# Side-chain replacements in a nanobody against a glutaredoxin-related protein

Target, a glutaredoxin-related protein or one domain of it: MYFTVFGKENCPYCVRAKELLQSKMAEFTYKDVLEDEVFFMQMNAWVKDATGRPASTVPQIFLDDRYIGGYTDLAAHFESEKEIVKPDDLDIGEL

Starting nanobody: QVQLVESGGGLVQPGRSLRLSCAASGYPGFALYMAWYRQAPGKQRELVASINGLGLTNYADSVKGRFTISRDNGKNTVYLQMNSLKPEDTAVYYCNVYDPDYWGQGTQVTVSS

In silico complex, binder last:
């Protein structure tokens, strides 16, 4: 599993997305779309393929080739992964 | 929640200048596109100027050479410098973050003798 974060400098939600991924020990790459026009165009192509429209904001986050969305969607992604536990009815390790 | 707050409008004489400001707050991310629209009484809302995160601008023909759009890339804030104002520039001016579902109250610009 490998995340791709399209973002920029001086972007609080971009920083929060990186910090969240780091806190989960997730592997990711960060692509600054305002320092490299190729990344800006790549982000728009990927988001348009996933949603039918180009990106309107950063961050834009992918897990491998799956579109996650922005920071709030990334946070929700990790919350949904916490919900699946199959214990022997002693679910004390669920978060 | 997303809020768009326009300011800087007023009543001015033809040939004068105004500078409009707009801040978008509560938006979960950096807006890659910001724009100014205007709507005069009895007319449809029209695009005046747009700017993206790379600083690329676009202008309506009626304002080219007179109006300048700019933005603060450190926050979701956009400006419109309006020079050489004409009576036909009279309108309510709105900013937008390329999202047709979110409009502020706008700021009134009136150009008359």
């Amino acid at each position: 599993m490998y995340f791709t974060v399209f973002g920029k400098e001086n972007c609080p939600y971009c920083v929060r997305a990186k910090e969240l991924l780091q806190s989960k020990m997730a592997e990711f790459t960060y692509k600054d779309v305002l320092e490299d026009e190729v990344f800006f165009m790549q982000m728009n192509a990927w988001v348009k393929d996933a949603t039918g429209r180009p990106a309107s904001t950063v961050p834009q986050i992918f897990l491998d080739d799956r579109y996650i969305g922005g920071y709030t969607d990334l946070a929700a992604h990790f919350e949904s992964e916490k919900e699946i536990v199959k214990p022997d009815d002693l679910d004390i390790g669920e978060l | 929640q997303v809020q768009l707050v326009e300011s800087g409008g007023g009543l001015v004489q033809p040939g004068r200048s105004l500078r409009l400001s707009c801040a978008a707050s509560g938006y979960p991310g950096f807006a890659l596109y910001m724009a100014w629209y205007r709507q005069a009484p009895g007319k449809q809302r029209e695009l005046v100027a747009s700017i993206n995160g790379l600083g690329l601008t676009n202008y309506a023909d009626s304002v080219k050479g007179r109006f300048t759009i700019s933005r603060d890339n450190g926050k979701n804030t956009v400006y419109l410098q309006m020079n050489s104002l004409k009576p036909e520039d009279t309108a309510v001016y709105y900013c937008n973050v390329y999202d047709p579902d979110y409009w502020g109250q706008g700021t009134q610009v009136t150009v008359s003798s």

The site on the target combines helix residues Y13, E37, F40, M43 and T72 with loop residues K8, N10, V33, L34 and the stretch A55 to P59. Numbering runs sequentially along each chain, without an antibody scheme.

Every verdict on binding rests on the interface in a predicted structure, so structures and outcomes alike are computed, not measured. Each mutant is built on the best design so far and supersedes it only if it fares better. All replacements are in the nanobody, whose starting sequence has no reliably predicted pose.

## F30->I

Should F30->I be adopted, the target is predicted to be held more weakly. This CDR1 replacement trades an aromatic ring for a branched aliphatic group. Neither version docks convincingly, so contacts cannot explain the difference, and F30 stays.

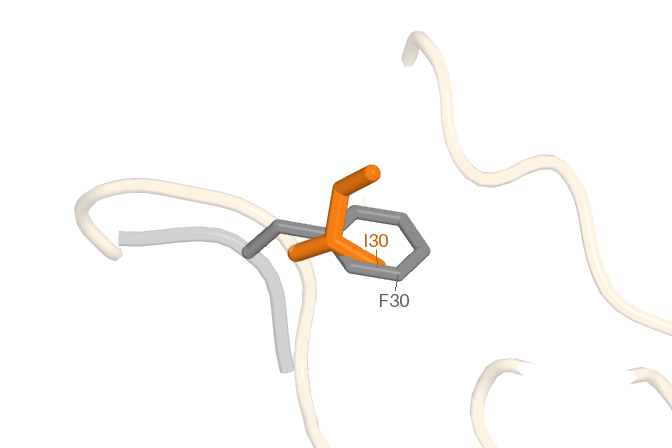
F30->I, with the old binder laid onto the new pose and no target residue near enough to draw; close-ups show old side chains gray, new ones orange and target residues blue. Here and below, any dashes link polar atoms that lie close in one sampled model; some don't hold up in repeat predictions, and the text doesn't count them.

## A31->V

A31->V greatly improves predicted affinity and is carried forward. A well-defined pose now appears, with CDR1 lying along the target's A55 to V58 loop. V31 itself only grazes target S56 and T57, which hardly explains so large a gain. Its branched side chain may favor an extended backbone, positioning its neighbors F30 and L32 to hydrogen bond with that loop.

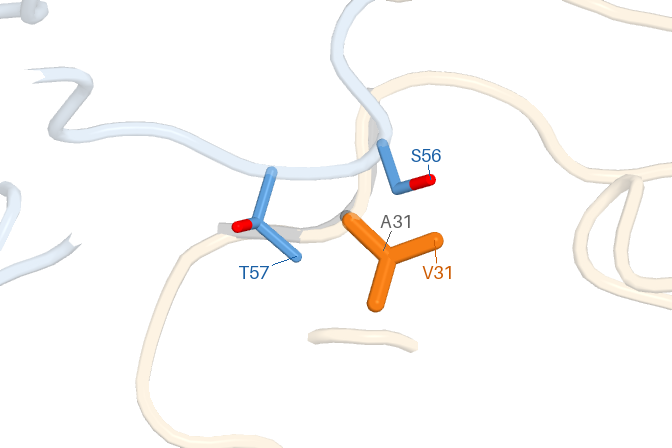
A31->V beside target S56 and T57.

## G29->Y + F30->I

Following G29->Y + F30->I, the target is expected to be bound far worse, and no reliable pose remains. In the best design so far, G29 skims target Y13, T57 and V58, while F30 rests against K8 and V58 and makes a backbone hydrogen bond with V58. Crowding at 29, loss of the ring at 30, or both could be responsible.

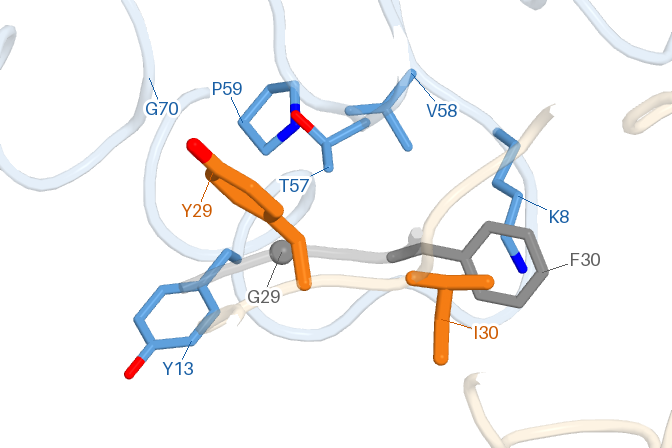
G29->Y + F30->I near target K8, Y13, T57 and V58.

## G29->L + L32->F

With G29->L + L32->F, predicted binding goes down sharply and the pose becomes uncertain. The original L32, also in CDR1, nestles against target A55, S56, T57 and V58, and its backbone hydrogen bonds to that of S56. Both replacements add bulk beside the same loop, so their effects cannot be separated.

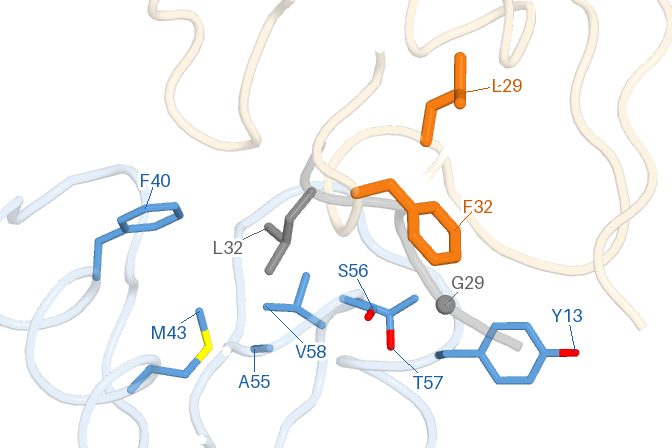
G29->L + L32->F laid onto the earlier pose, near target Y13, F40 and A55 to V58.

## G29->A + Y33->F

Once G29->A + Y33->F is in the sequence, modelled affinity is about the same. A29 packs against target T57, and binder L32 reaches target F40. Without its hydroxyl, CDR1 residue 33 loses a hydrogen bond to target N44 and only brushes A55 and S56. Gains and losses may cancel, and neither replacement is kept.

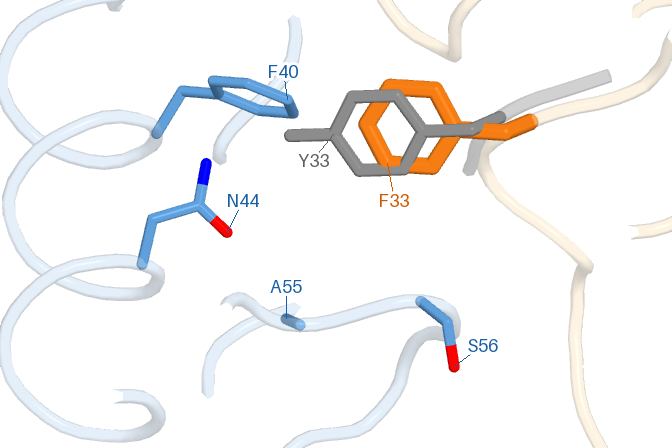
Y33->F near target F40, N44, A55 and S56.

## L32->F + D101->V

Should L32->F + D101->V be adopted, the predicted hold on the target is far weaker, with no dependable pose. D101, in CDR3, has no steady target contact to lose. Suspicion therefore falls on the ring replacing the well-packed L32, although an indirect effect of V101 remains possible.

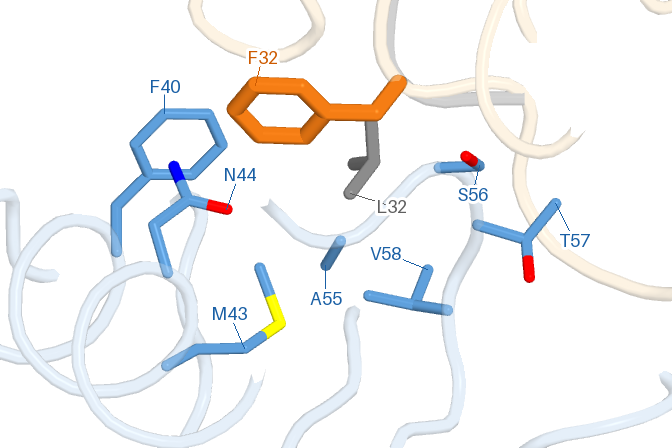
L32->F laid onto the earlier pose, near target F40, M43 and A55 to V58.

## L32->I

L32->I weakens predicted affinity. Isoleucine keeps the backbone bond to target S56, but the pose shifts, and the side chain meets V33, L34, F40 and V58 instead of lining the loop. Binder Y27 gains target T57, and binder Y98 gains F40 and N44. Meanwhile, binder P28 leaves target Y13, CDR2 residue L54 leaves F40, and framework N73 loses its backbone hydrogen bond to K8. Since leucine and isoleucine are isomers, shape evidently matters here.

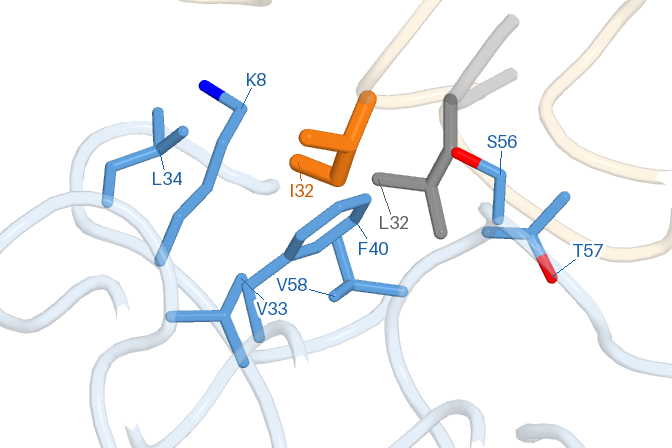
L32->I among target V33, L34, F40 and V58.

## L32->Q

Following L32->Q, the target is predicted to be bound far worse, and the model settles on no pose. Glutamine puts a polar amide where leucine lies against target A55 and V58. Burying that group without hydrogen-bond partners would be costly, which may explain the loss.

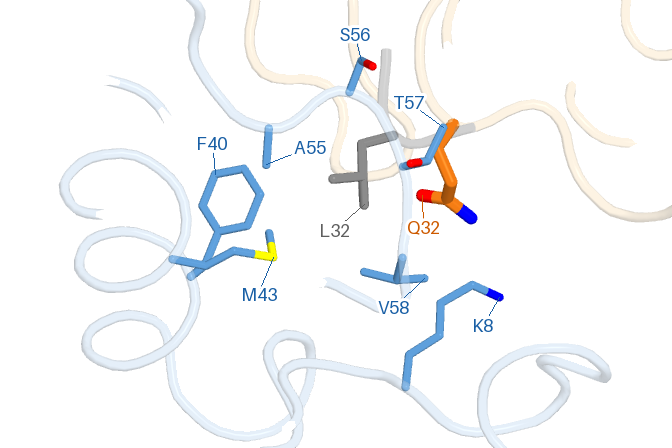
L32->Q near target F40, M43 and A55 to V58.

## F30->V + G53->A

With F30->V + G53->A, computed binding falls steeply and no trustworthy pose is found. Valine offers much less surface than phenylalanine to target K8 and V58. G53, in CDR2, only grazes target L34, so the lost ring is the likelier cause, though this pair cannot prove it.

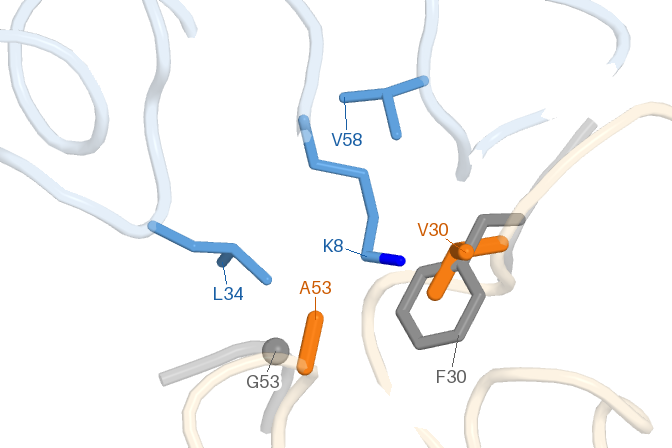
F30->V + G53->A laid onto the earlier pose, near target K8, L34 and V58.

## G53->A + Y98->G

Once G53->A + Y98->G is in place, predicted affinity is higher, and both replacements are carried forward. A53 touches target L34 as lightly as glycine does, and CDR3 position 98 has no steady target contact before or after. The contacts explain neither the gain nor which replacement supplies it. Alanine at 53 is tolerable here, which points further to F30->V in the previous mutant.

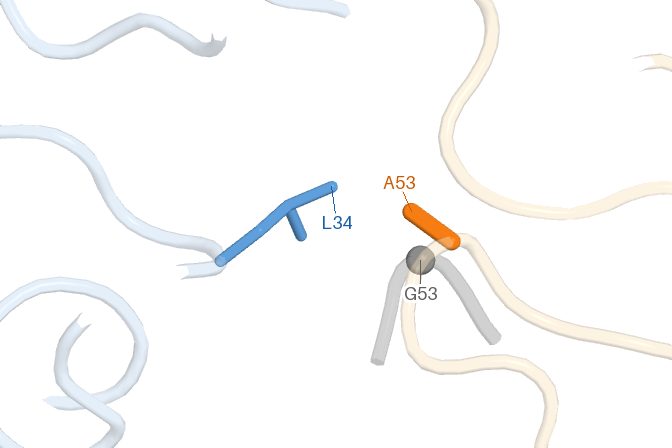
G53->A beside target L34.

## F30->I + L32->W

Should F30->I + L32->W be adopted, the target is expected to be held far more weakly. The pose is no longer reliable. Both residues that pair their backbones with the target loop change at once: one loses its ring, and the other gains a double ring that may not fit leucine's space.

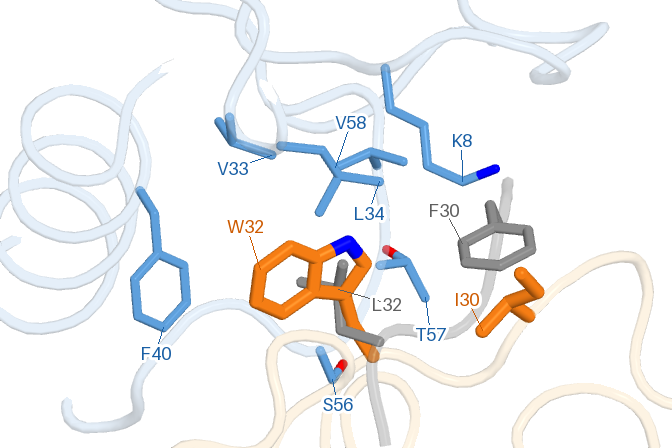
F30->I + L32->W near target K8, L34, F40 and V58.

## P28->I + L32->P

P28->I + L32->P greatly weakens predicted affinity and leaves the pose unresolved. The first replacement removes the CDR1 proline that rests on target Y13. The second restricts the backbone at 32 and removes its amide hydrogen, which could disrupt pairing with target S56.

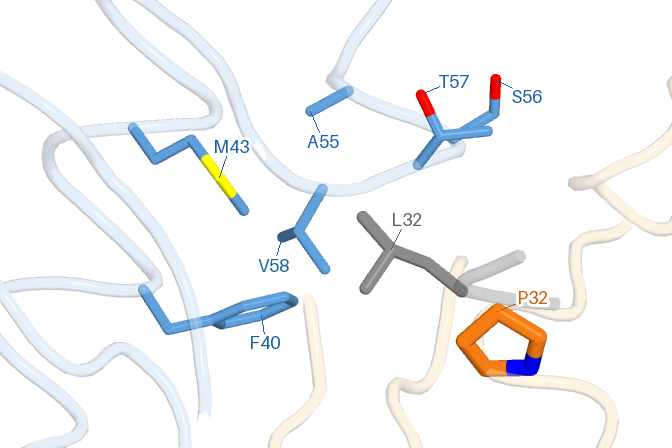
L32->P near target F40, M43 and A55 to V58.

## P28->D + L32->F

Following P28->D + L32->F, modelled binding is far worse, although a pose survives. F32 keeps leucine's contacts and adds target F40 and M43. D28 gives up target Y13, packs against G70 and T72, and hydrogen bonds to Y71 and T72, but it lies near the like charge of target D73. Binder L54 also loses target F40, and binder N73 loses its bond to K8. Repulsion and these peripheral losses may outweigh the new contacts.

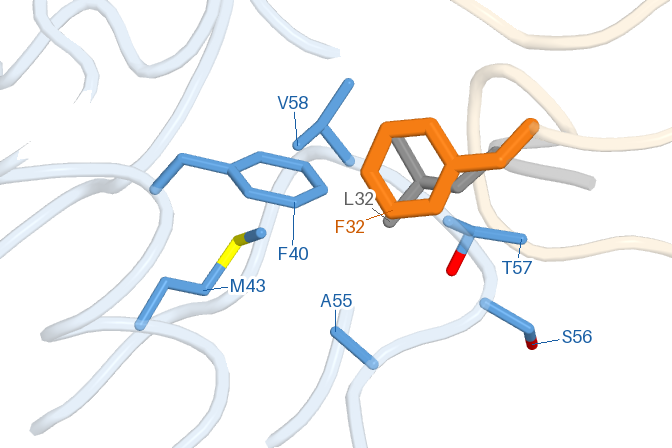
L32->F against target F40, M43 and A55 to V58.

## P28->E + F30->Y

With P28->E + F30->Y, predicted binding goes up, and both replacements are carried forward. E28 keeps the packing on target Y13 and adds packing and a hydrogen bond at T72. One carbon longer than aspartate, glutamate seems able to span both residues. Y30 retains target K8 and the backbone bond to V58, though it no longer packs on V58. The new contacts suggest a role for E28, but neither replacement is tested alone.

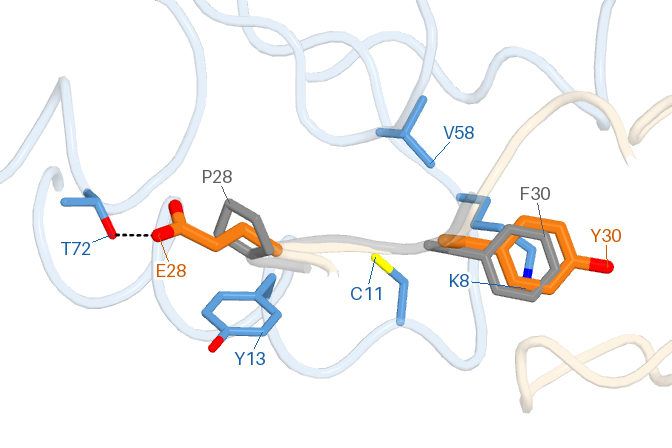
P28->E + F30->Y near target K8, Y13, V58 and T72.

## Y30->G + L32->G

Once Y30->G + L32->G is in the sequence, expected affinity is far lower and no credible pose emerges. Glycine can still make backbone hydrogen bonds, but the side chains covering target K8 and A55 to V58 are gone, and the loop is probably more flexible. Backbone pairing alone appears insufficient.

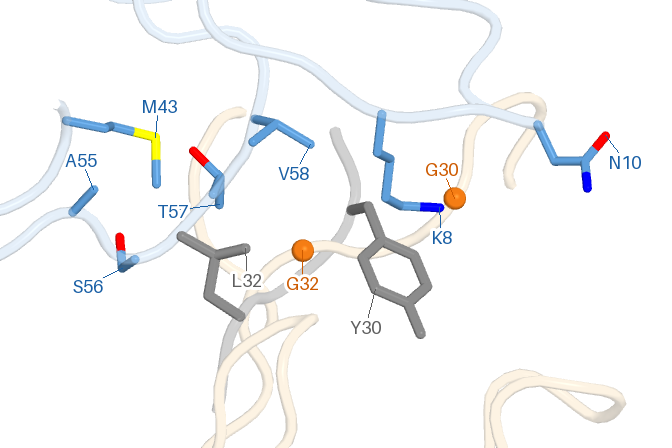
Y30->G + L32->G near target K8 and A55 to V58.

## L32->D

Should L32->D be adopted, the predicted grip on the target is far weaker, and the pose is lost. Aspartate branches like leucine but is charged. Stripping water from a carboxylate beside target A55 and V58 is probably expensive, consistent with the glutamine result.

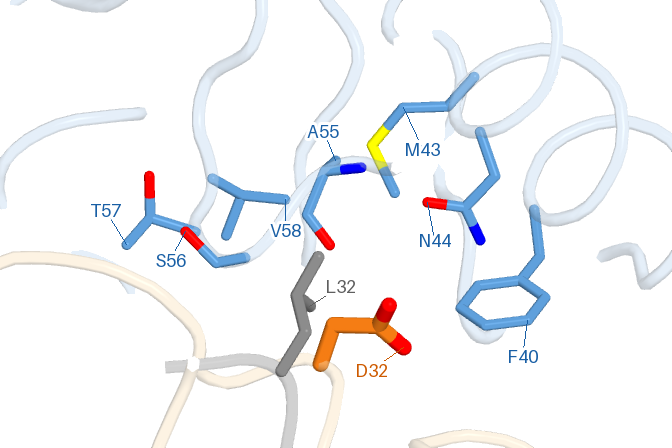
L32->D near target F40, M43 and A55 to V58.

## Y30->L + L54->I

Y30->L + L54->I greatly weakens computed affinity. L30 packs on target K8 and V58 and keeps the backbone bond. I54 holds target L34 but loses F40, and binder N73 loses its bond to K8. New contacts, from binder Y27 to target T57, binder L32 to target F40, and a salt bridge from binder D99 to target R53, do not appear to compensate. Either replacement could be responsible.

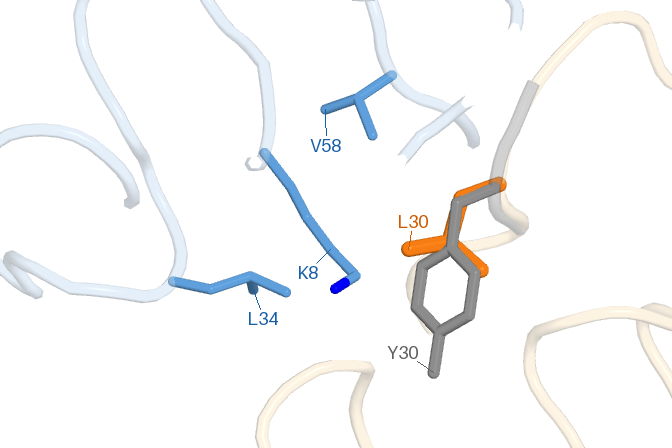
Y30->L near target K8, L34 and V58.

## Y30->L + L32->D

Following Y30->L + L32->D, the target is predicted to be bound far worse, with no settled pose. The ring on target K8 and the leucine on A55 to V58 are both removed. L32->D alone already causes such a loss, so this mutant says little about L30.

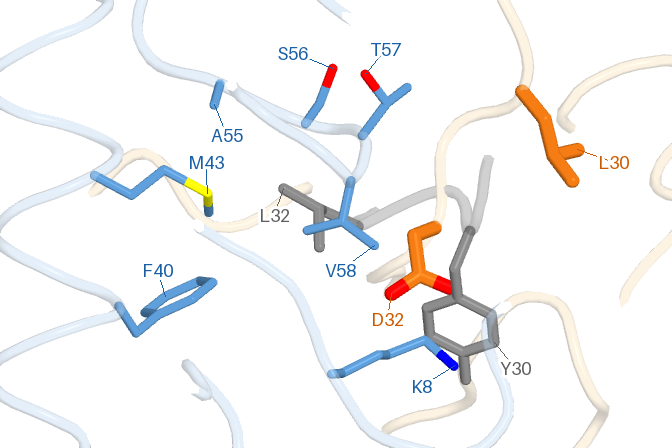
Y30->L + L32->D near target K8, F40 and A55 to V58.

## Y30->F + G98->F

With Y30->F + G98->F, predicted binding goes down. F30 keeps tyrosine's packing on target K8 and its backbone bond to V58, while position 98 still makes no steady target contact. The contacts do not reveal whether the missing hydroxyl or the added CDR3 bulk matters.

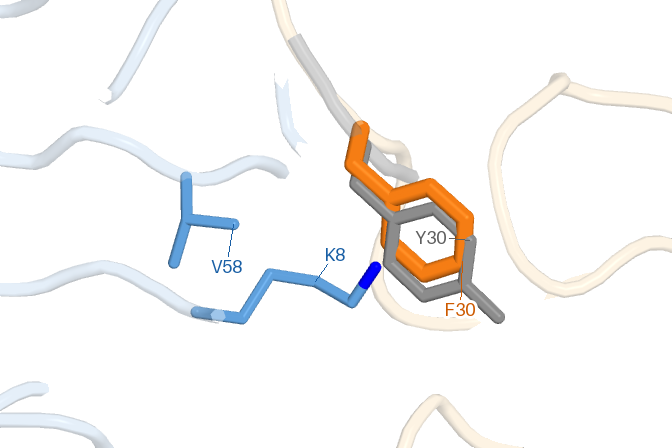
Y30->F near target K8 and V58.

## The final design

The best design overall carries P28->E + F30->Y + A31->V + G53->A + Y98->G. It has a confidently modelled interface and is predicted to bind far better than the start.

Final nanobody: QVQLVESGGGLVQPGRSLRLSCAASGYEGYVLYMAWYRQAPGKQRELVASINALGLTNYADSVKGRFTISRDNGKNTVYLQMNSLKPEDTAVYYCNVGDPDYWGQGTQVTVSS

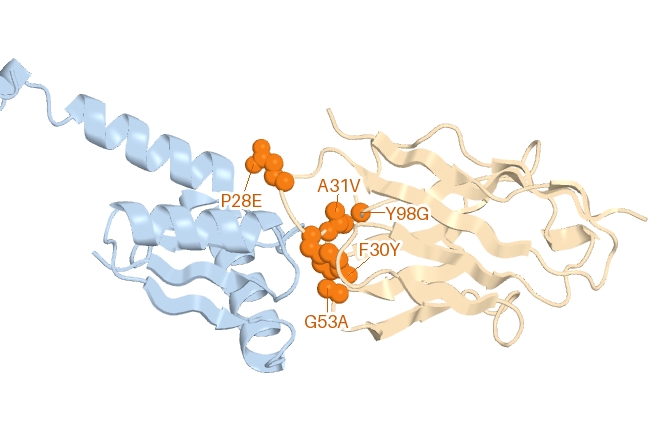
The final complex, with the target pale blue, the binder pale orange and side chains that differ from the start as orange spheres.

## What this target wants from a binder

The predictions favor a CDR1 that pairs its backbone with target V58 and S56, through binder positions 30 and 32. Position 30 does best with an aromatic ring against target K8, and position 32 with leucine against A55 to V58. Between them, valine at 31 brings a large predicted gain despite little direct contact.

Around this core, the favored design has binder E28 spanning target Y13 and T72, binder L54 covering target L34 and F40, and binder N73 hydrogen bonding to target K8 and N10. It keeps positions 29, 53 and 98 small, though the evidence there comes only from paired replacements.

The predictions argue most clearly against polar, charged or differently branched residues at 32. With less certainty, they disfavor rings, glycine or proline there, nonaromatic residues at 30, bulk at 29, and an acid placed close to target D73. New contacts do not pay off in any mutant that also loses both the L54 packing on target F40 and the N73 bond to target K8.